The chemical problem here is a helical surface with mixed demands. The target is the crAss001_48 related protein from Jeotgalibaca porci, possibly one domain of it. Its site offers a greasy patch (Leu37, Met42, Ala57, Ala60, Leu61) and an aromatic ring (Tyr38), set among acids (Glu34, Glu41, Asp43) and bases (Arg35, Lys44, Arg64). A binder has to bury the first group while answering the charges of the others. The structures and binding effects described here all come from computation; none has been measured.

Target sequence: MQLNETIKLMNSDDYQDRFKAEYKQLSIRLQGLERMLYMYEMDKLSFEPKCSQELLASQALSMRTYQAILEERARIENIQLYQVG

The binder is an antibody Fv, with residues numbered sequentially along each chain.

Starting design: VH: QVQLVQSGAEVKKPGASVKVSCKASGYDFTDYDISWVRQAPGQGIEWMGWIDADTGKTNYAQKVQGRVTMTTDRSTSTAYMDLRSLRSDDTAVYYCARLPNWDDDTTDPEYLREVWGQGTTVTVSS VL: DVVMTQSPLSLPVTLGQPASISCRSSQSVVSSILINRLNWFQQRPGQSPRRLIYKASDRDSGVPDRFSGSGSGTDFTLKISRVEAEDVGFYYCMQDARAQRTFGGGTKVEIK

Co-folded model of the target and the binder:
């Protein structure tokens, strides 16, 4: 699922839909940031980020923590995350 | 089916060059790097380098830096490894590989799978 | 270059018994986001290498669960819980934490 495809779920009247949308948006953005950091470590970026690698890595780690919390909440609330896609 | 098919065996003399081809099929060639390794008889696997099939950017192992050139041809979905100034210790089986990163943005299991070429035996003898 | 050192170099194992292979790196193979970028490959005689493990502990698709990876930082282990005849061959660790990727020297697993 692409980022723009989560908009309908984000605006749903159903709480579980909105939860799945939040998780999916976070996961897509995290994957993009992690890929960019990997490319930086491989010396494959075509541009130089203005923010330091350390700062961007800190952002990715914070987003990973957030993602893990959402996964635990979903387990407790019986929300099935793989179907948000 | 995702496949990497390599060119046939080569016999070369010291000082010559060899160019091994690796033709990709079954996926978008520009989505993944092509990696090259070699294995001398009775020896372990040695990393030679990789090429980004989209940009042409390369990274070569230090041991072969200066003697190797890796290229691609998008129109034929083919990667090439050119090793120059051959020595007897360059005798090896040369492999190309597509080694997808775990953080790629595709979820298709076939495109996440590693794929190796069948190997190309290069013999360097006087 | 990051030097990858494997031990033992040769590992004769009785069929059905466990096997353990060590890999040590000369520098940390942990990424900026705390991922252990350590891979394990299997190579059977006459075949291309096959990746078994990535991120130190994640099994690749189709790899039997008797294979497991562990470790962090600079010290890593591949374990085979019960060696089968088809597990004979060479095993290599490889780091991909740097653009300059490097393999360990290999460990030969054989039935004694």
């Amino acid at each position: 699922m692409q980022l723009n495809e989560t908009i309908k779920l984000m605006n749903s009247d159903d709480y579980q839909d909105r939860f799945k949308a939040e998780y999916k948006q976070l996961s897509i953005r995290l994957q993009g940031l992690e890929r960019m950091l990997y490319m930086y470590e491989m010396d494959k970026l075509s541009f130089e980020p203005k923010c330091s690698q350390e700062l961007l890595a800190s952002q990715a780690l914070s987003m990973r923590t957030y993602q893990a919390i959402l996964e635990e909440r979903a387990r407790i609330e019986n929300i099935q995350l793989y179907q948000v896609g | 089916q995702v496949q990497l098919v390599q060119s046939g065996a080569e016999v070369k003399k010291p000082g010559a060059s060899v160019k091994v081809s690796c033709k990709a099929s079954g996926y978008d060639f520009t989505d993944y790097d092509i990696s090259w390794v070699r294995q001398a008889p009775g020896q372990g696997i040695e990393w030679m380098g990789w090429i980004d099939a989209d940009t042409g950017k390369t990274n070569y192992a230090q041991k072969v830096q200066g003697r190797v050139t890796m290229t691609t041809d998008r129109s034929t979905s083919t990667a090439y490894m050119d090793l120059r100034s051959l020595r007897s210790d360059d005798t090896a089986v040369y492999y190309c590989a597509r080694l997808p990163n775990w953080d790629d943005d595709t979820t298709d299991p076939e495109y996440l799978r590693e794929v190796w070429g069948q190997g190309t035996t290069v013999t360097v003898s006087s | 270059d990051v030097v990858m050192t494997q031990s033992p170099l040769s590992l004769p194992v009785t069929l059905g018994q466990p096997a353990s292979i060590s890999c040590r790196s000369s520098q940390s193979v942990v990424s900026s986001i705390l991922i252990n970028r350590l891979n394990w490959f299997q190579q059977r005689p006459g075949q291309s290498p096959r990746r078994l493990i990535y991120k130190a502990s994640d099994r690749d698709s189709g790899v039997p669960d008797r294979f497991s990876g562990s470790g962090s930082g600079t010290d890593f282990t591949l374990k085979i819980s019960r060696v089968e005849a088809e597990d004979v061959g060479f095993y290599y660790c490889m780091q991909d934490a740097r653009a300059q990727r490097t393999f360990g020297g290999g460990t030969k697993v054989e039935i004694k």

In the starting model, heavy Asp33 and Asp52 form salt bridges with target Lys44, and heavy Trp50 packs on the same lysine. Heavy Asp104 pairs with target Arg35. On the light chain, Ser32 hydrogen-bonds to target Glu41, Ile33 and Leu34 cover the greasy patch, and Arg37 and Arg101 reach target Tyr38. This is the first running best.

### Variant 1: light I33M + L34A

This variant changes two neighbouring CDR-L1 residues, light I33M + L34A, and predicted binding is essentially unchanged. The running best stays. Light Ile33 packs on target Glu34 and Ala57; Met33 gives up Glu34 but spreads over Ala57, Ala60, Leu61 and Arg64. Light Leu34 packs on Leu61, while Ala34 has no steady contact. A plausible reading is that the longer methionine makes up for the shortened neighbour, though neither substitution is tested alone.

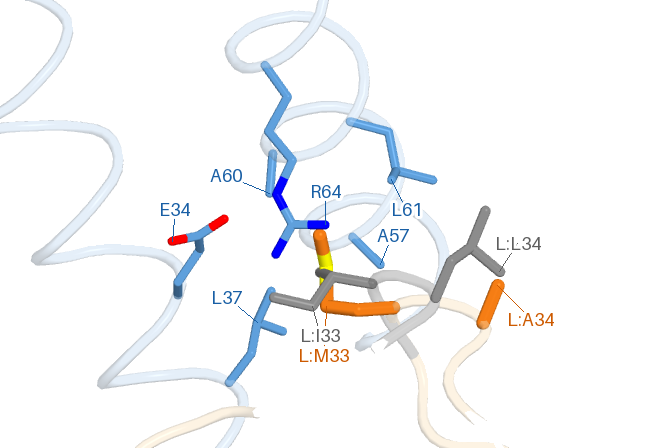
Light I33M + L34A in close-up, with the old side chains gray, the new ones orange and target residues Glu34, Leu37, Ala57, Ala60, Leu61 and Arg64 blue. These views use one predicted model apiece and draw its polar contacts as dashes; a bond that most other predictions lack is treated as absent in the text.

### Variant 2: heavy W50Q + light S32G + I33W + R101S

The substitutions are heavy W50Q in CDR-H2, light S32G + I33W in CDR-L1 and light R101S in CDR-L3. Together they are expected to hurt binding badly, so the running best is kept. At stake are heavy Trp50's packing on target Lys44, light Ser32's hydrogen bonds to Glu41, light Ile33's cover of Glu34 and Ala57, and light Arg101's hydrogen bond to Tyr38. The model finds no dependable placement for the variant, so its new contacts are unknown. Glycine has no side chain to replace serine's polar one, which may contribute, but the four effects cannot be separated.

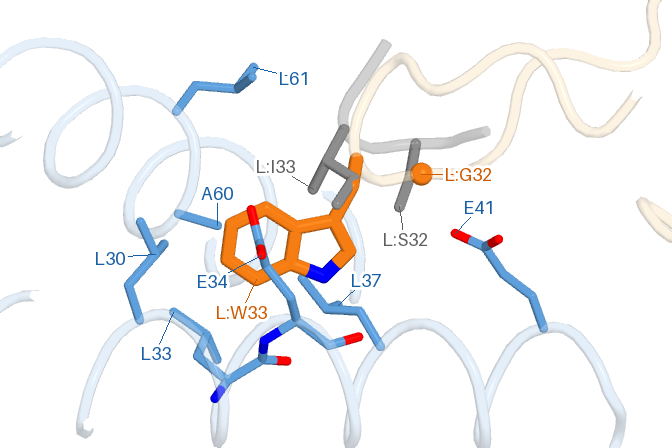
Light I33W + S32G, with the variant laid onto the earlier design's pose, near target residues Leu30, Leu33, Glu34, Leu37, Glu41, Ala60 and Leu61.

### Variant 3: heavy N101Y + D103F

Two CDR-H3 positions become aromatic, heavy N101Y + D103F, and the modelled interface neither improves nor deteriorates appreciably. The running best does not change. Heavy Asn101 already packs on target Tyr38, and Tyr101 does the same. Heavy Asp103 only grazes Glu34 and Tyr38, whereas Phe103 packs on Arg35 and Tyr38. Elsewhere, heavy Lys57 stops packing on Lys44. That loss may offset the added aromatic surface.

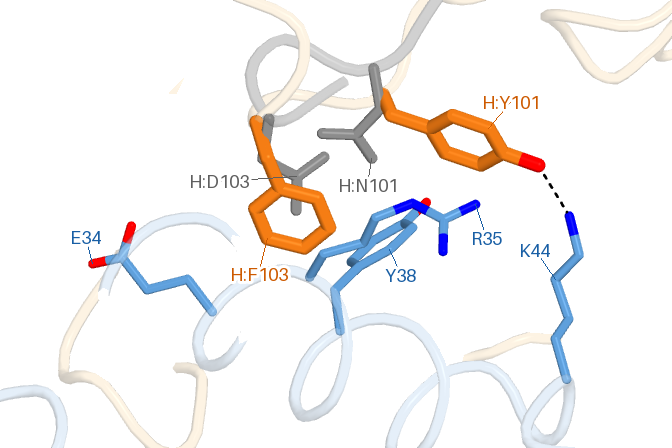
Heavy D103F + N101Y beside target residues Glu34, Arg35, Tyr38 and Lys44.

### Variant 4: heavy D33Y + K57H + light R37Y + R98W

This variant combines heavy D33Y in CDR-H1, heavy K57H in CDR-H2, light R37Y in CDR-L1 and light R98W in CDR-L3. It is predicted to diminish binding severely, and the running best stands. Heavy Asp33 holds a salt bridge with target Lys44; heavy Lys57 hydrogen-bonds to the backbone of Asp43 and packs on Asp43 and Lys44; light Arg37 packs on Tyr38; light Arg98 makes only slight contact with Met42. No reliable pose emerges for the replacements. Tyrosine cannot supply the negative charge that Asp33 offers Lys44, a likely cost, though the blame cannot be assigned among four changes.

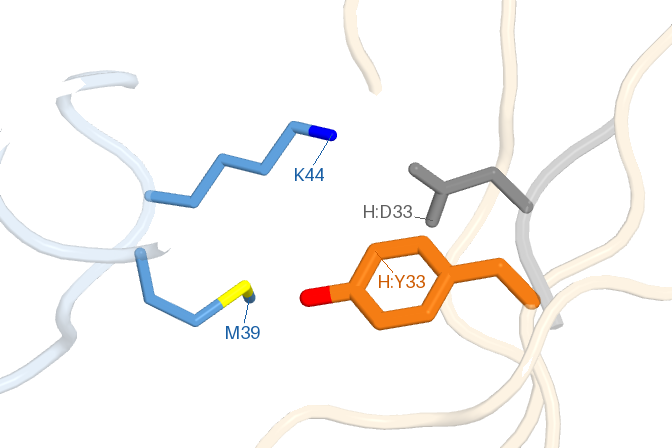
Heavy D33Y near target residues Met39 and Lys44.

### Variant 5: heavy P100A + light S31T

Here heavy P100A in CDR-H3 is joined by light S31T in CDR-L1, and predicted binding is weaker. The running best is retained. Heavy Pro100 has no steady target contact, and light Ser31 merely brushes Glu41. The variant's own pose is uncertain, so the contacts do not explain the loss or show which substitution causes it.

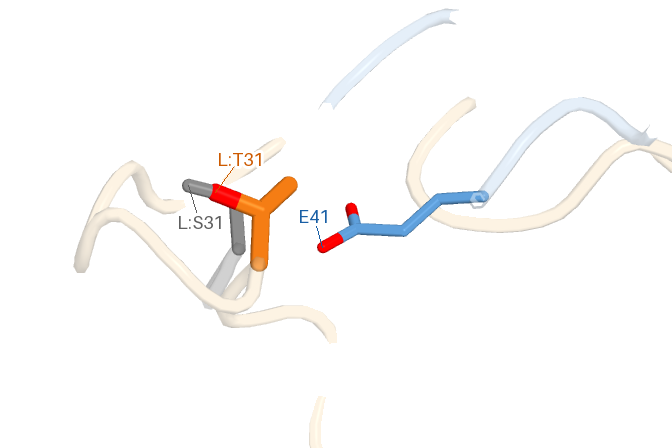
Light S31T near target residue Glu41.

### Variant 6: light R37Y

Light R37Y stands alone here, and the modelled interface deteriorates. The substitution is not carried forward. Arg37, in CDR-L1, packs on target Tyr38; where Tyr37 would settle is not clear from the model. Arginine's positive charge is well suited to lying against an aromatic ring, and tyrosine lacks it, which may account for the drop.

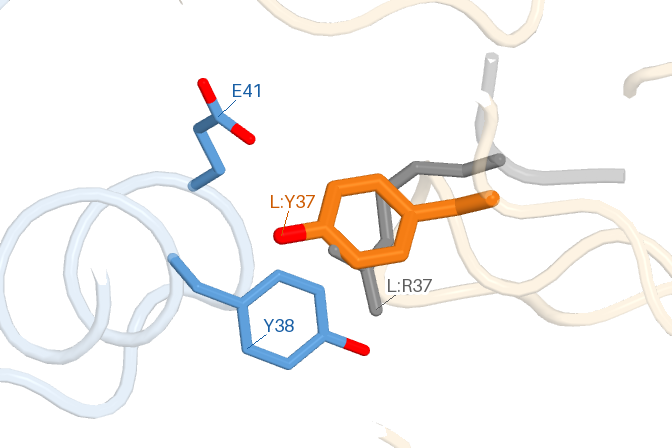
Light R37Y near target residues Tyr38 and Glu41.

### Variant 7: heavy K57M + light S31E + A97Y + R101M

Heavy K57M in CDR-H2 comes with light S31E in CDR-L1 and light A97Y + R101M in CDR-L3. Binding is expected to suffer heavily, and the running best remains. Before the change, heavy Lys57 contacts target Asp43 and Lys44, light Arg101 hydrogen-bonds to Tyr38, and light Ser31 and Ala97 lightly touch Glu41 and Met42 respectively. The variant's pose cannot be trusted. One suspect is Glu31, which brings a negative charge towards the target's own Glu41, but the group result cannot prove it.

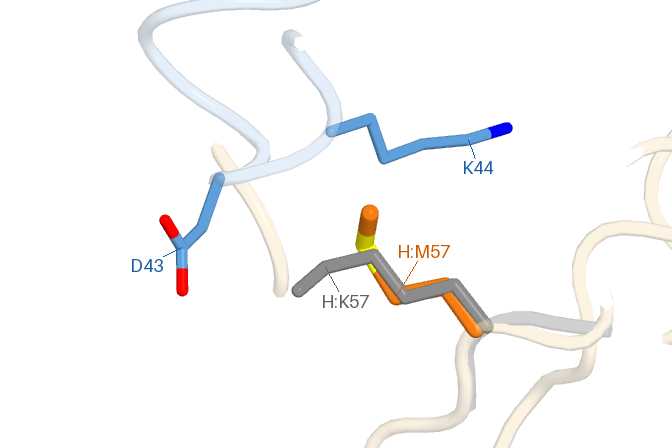
Heavy K57M, with the variant laid onto the earlier design's pose, near target residues Asp43 and Lys44.

### Variant 8: light S31R

Only light S31R is made, and predicted binding is much weaker. The running best holds. Ser31 sits in CDR-L1 with a slight contact to target Glu41. Opposite charges should attract, so charge alone would not predict this failure; arginine's bulk is the likelier problem. With no settled pose for the variant, that remains an inference.

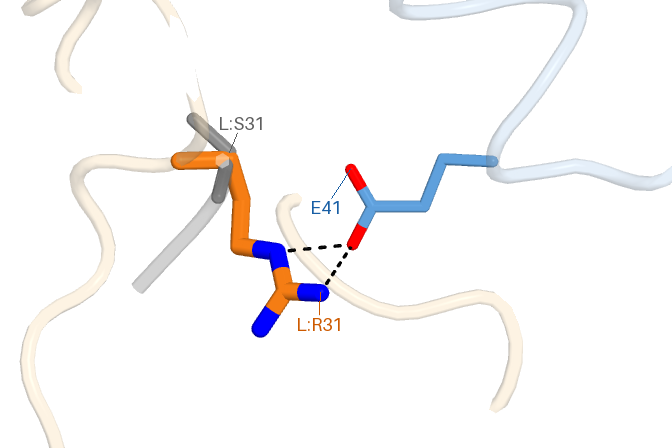
Light S31R near target residue Glu41.

### Variant 9: heavy K57I

A single CDR-H2 substitution, heavy K57I, is predicted to boost binding, and it becomes the running best. Lys57 hydrogen-bonds to the backbone of target Asp43 and packs on Asp43 and Lys44. Ile57 keeps only the packing on Lys44. The gain despite fewer contacts may come from removing one positive charge beside another.

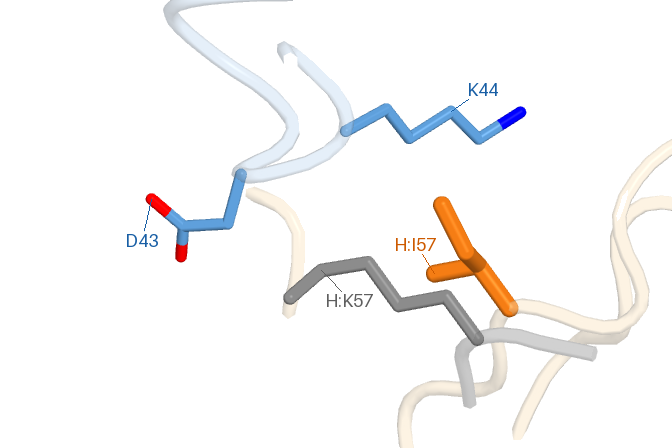
Heavy K57I near target residues Asp43 and Lys44.

### Variant 10: light S31T

Light S31T returns, this time alone and on the new running best. It is expected to hurt, and is not adopted. Serine and threonine both touch target Glu41 only lightly, so the listed contacts do not account for the loss. Threonine's extra methyl group may be a poor fit in this part of CDR-L1.

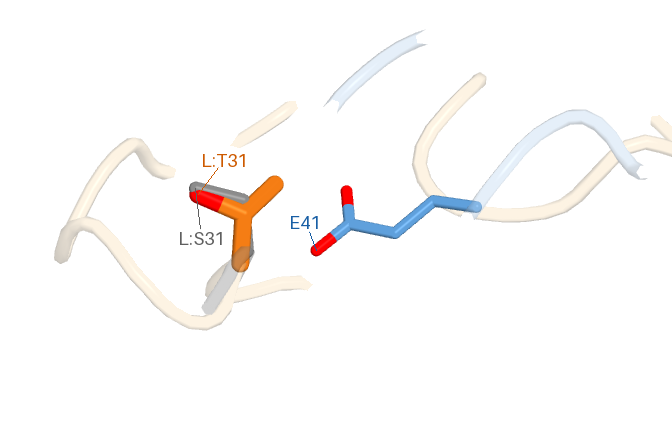
Light S31T near target residue Glu41.

### Variant 11: heavy T106N + light R101H

With heavy T106N in CDR-H3 and light R101H in CDR-L3, the modelled interface improves, and both substitutions are carried forward. Heavy Thr106 grazes target Val84 and Gly85; Asn106 has no steady contact. Light Arg101 gives up its hydrogen bond to Tyr38, and His101 only skims Met42. Light Ala99 gains packing on Asp43, while heavy Asn101 loses its packing on Tyr38. These contacts do not clearly explain the gain, and the pair leaves the credit undivided.

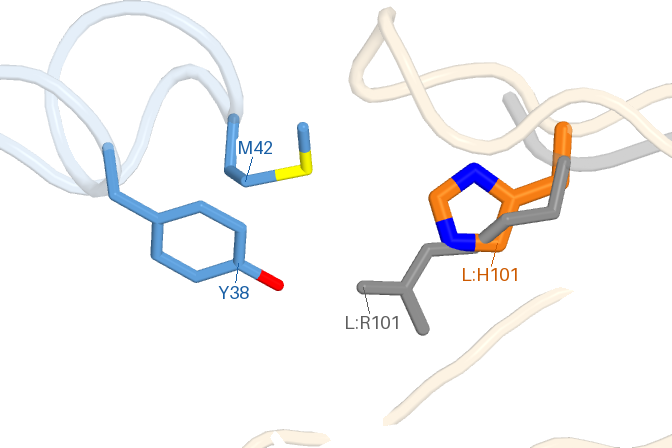
Light R101H near target residues Tyr38 and Met42.

### Variant 12: heavy D103Y + D104P + R113K + light R98G

Three CDR-H3 substitutions, heavy D103Y + D104P + R113K, join light R98G in CDR-L3. Predicted binding is far stronger, and all four enter the new running best. By this stage heavy Asp104 no longer has the steady contacts seen in the starting model; Pro104 packs on target Gln31. Heavy positions 103 and 113 lack steady contacts before and after, and light position 98 only grazes Glu41 and Met42 in both versions.

Other residues change more. Heavy Asp105 gains a salt bridge with Arg64, heavy Asn101 packs on Tyr38 again, and light Arg37 adds Met42, while light Ser32 leaves Gln53. The new charge pairing is a reasonable source of benefit, but no single substitution can claim it.

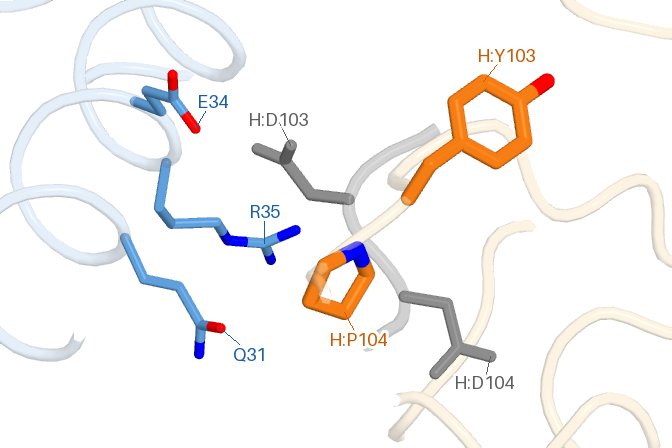
Heavy D104P + D103Y near target residues Gln31, Glu34 and Arg35.

### Variant 13: heavy D105G + light R37P

Heavy D105G in CDR-H3 is paired with light R37P in CDR-L1, and the modelled interface deteriorates sharply. The running best is unchanged. Gly105 trades Asp105's salt bridge with target Arg64 for a hydrogen bond from its backbone to Glu34. Light Pro37 loses Arg37's packing on Tyr38 and Met42, and heavy Trp102 comes away from Glu34, Arg35 and Tyr38. New contacts by heavy Tyr103 and light Ser31 and Ser32 do not compensate. Losing both charged side chains probably matters, in proportions that stay unknown.

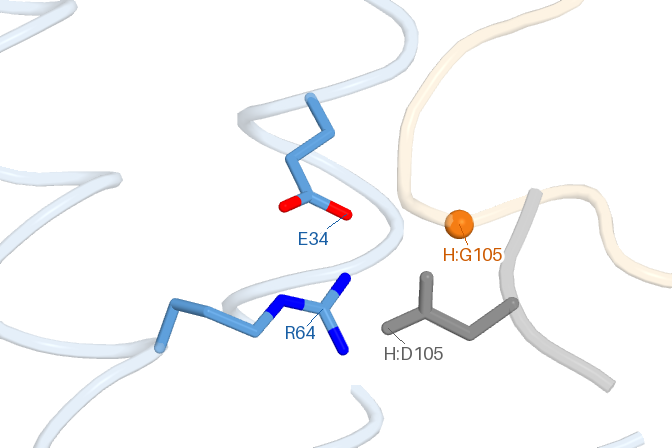
Heavy D105G, with the old binder laid onto the new pose, near target residues Glu34 and Arg64.

### Variant 14: heavy W102Y + P104D + light G98R + A99S

The changes are heavy W102Y + P104D in CDR-H3 and light G98R + A99S in CDR-L3. They are predicted to diminish binding greatly, and none is kept. Tyr102 still packs on target Glu34, Arg35 and Tyr38, as Trp102 does. Asp104, however, replaces proline's packing on Gln31 with a negative charge close to Glu34, a probable source of repulsion.

Light Arg98 grazes the same residues as Gly98. Light Ser99 hydrogen-bonds to Asp43 but loses Ala99's backbone pairing with Glu41. Heavy Asp105's salt bridge with Arg64 and heavy Asn101's contacts with Tyr38 also vanish, despite new light-chain contacts.

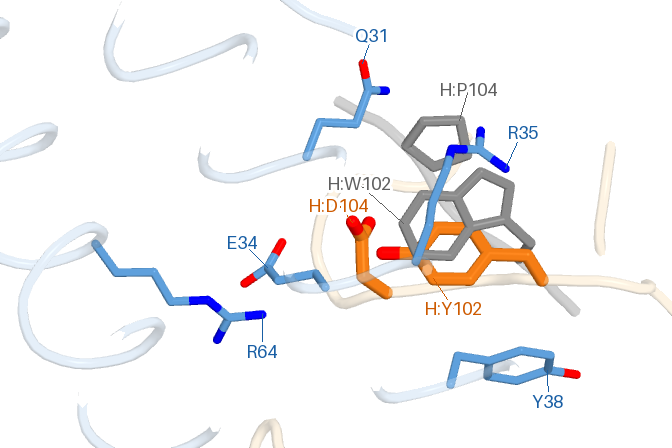
Heavy W102Y + P104D near target residues Gln31, Glu34, Arg35, Tyr38 and Arg64.

### Variant 15: heavy N106K

The lone substitution heavy N106K, in CDR-H3, leaves predicted binding about level, and the running best stays. Asn106 grazes target Gly85; Lys106 grazes Tyr23 instead. Light Ser32 gains packing on Gln53 as heavy Pro104 loses Gln31. With only slight contact either way, this position appears to have little influence.

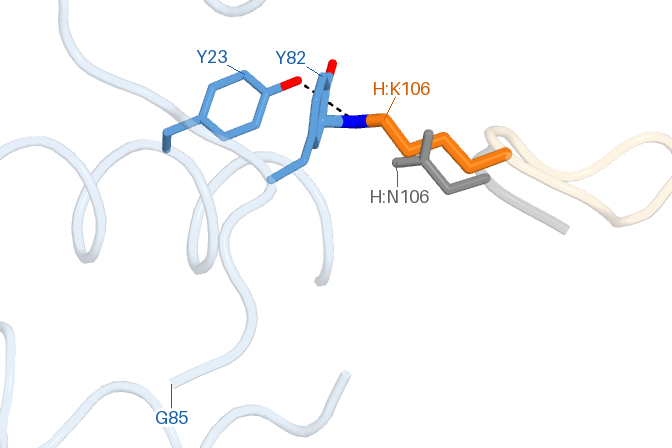
Heavy N106K near target residues Tyr23, Tyr82 and Gly85.

### The overall best

The overall best is variant 12, which also carries the substitutions kept from variants 9 and 11. Its predicted binding is far stronger than the starting design's, and its modelled pose is confident.

Final design: VH: QVQLVQSGAEVKKPGASVKVSCKASGYDFTDYDISWVRQAPGQGIEWMGWIDADTGITNYAQKVQGRVTMTTDRSTSTAYMDLRSLRSDDTAVYYCARLPNWYPDNTDPEYLKEVWGQGTTVTVSS VL: DVVMTQSPLSLPVTLGQPASISCRSSQSVVSSILINRLNWFQQRPGQSPRRLIYKASDRDSGVPDRFSGSGSGTDFTLKISRVEAEDVGFYYCMQDAGAQHTFGGGTKVEIK

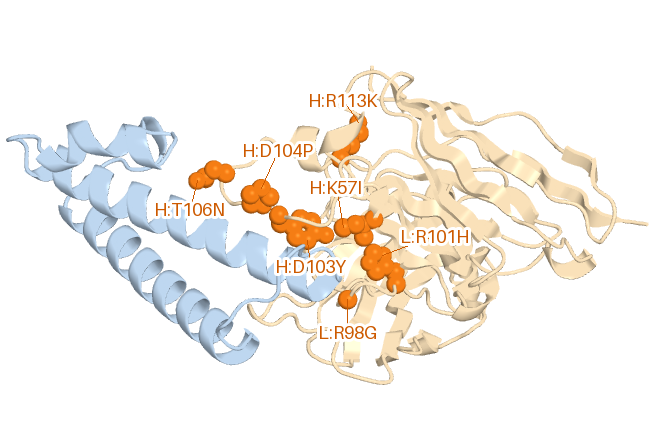
The whole final complex, with the target pale blue, the binder pale orange and the side chains that differ from the start shown as orange spheres.

### What this target wants from a binder

The predictions favor acids facing the target's bases. Heavy Asp33 and Asp52 meet Lys44, and heavy Asp105 meets Arg64; variants that lose Asp33 or Asp105 do badly, though always alongside other changes. Beside Lys44, heavy position 57 favors isoleucine over lysine. Methionine and histidine there appear only in failing groups, so they remain unjudged.

Around Tyr38, the predictions favor arginine at light 37, where tyrosine alone weakens binding, together with heavy Asn101 and a broad aromatic at heavy 102. At heavy 104, proline belongs to the strongest design, while returning to aspartate near Glu34 looks risky; both results come from groups.

The light chain is best kept small at position 31: threonine alone hurts and arginine alone hurts more. Serine at 32 answers Glu41, and greasy side chains at 33 and 34 suit the patch, with some tolerance for exchange. Light 101 can accept histidine, at least beside heavy T106N. The main things to avoid are bulk at light 31, acids brought near Glu34 or Glu41, and the loss of charge pairs with Lys44 and Arg64.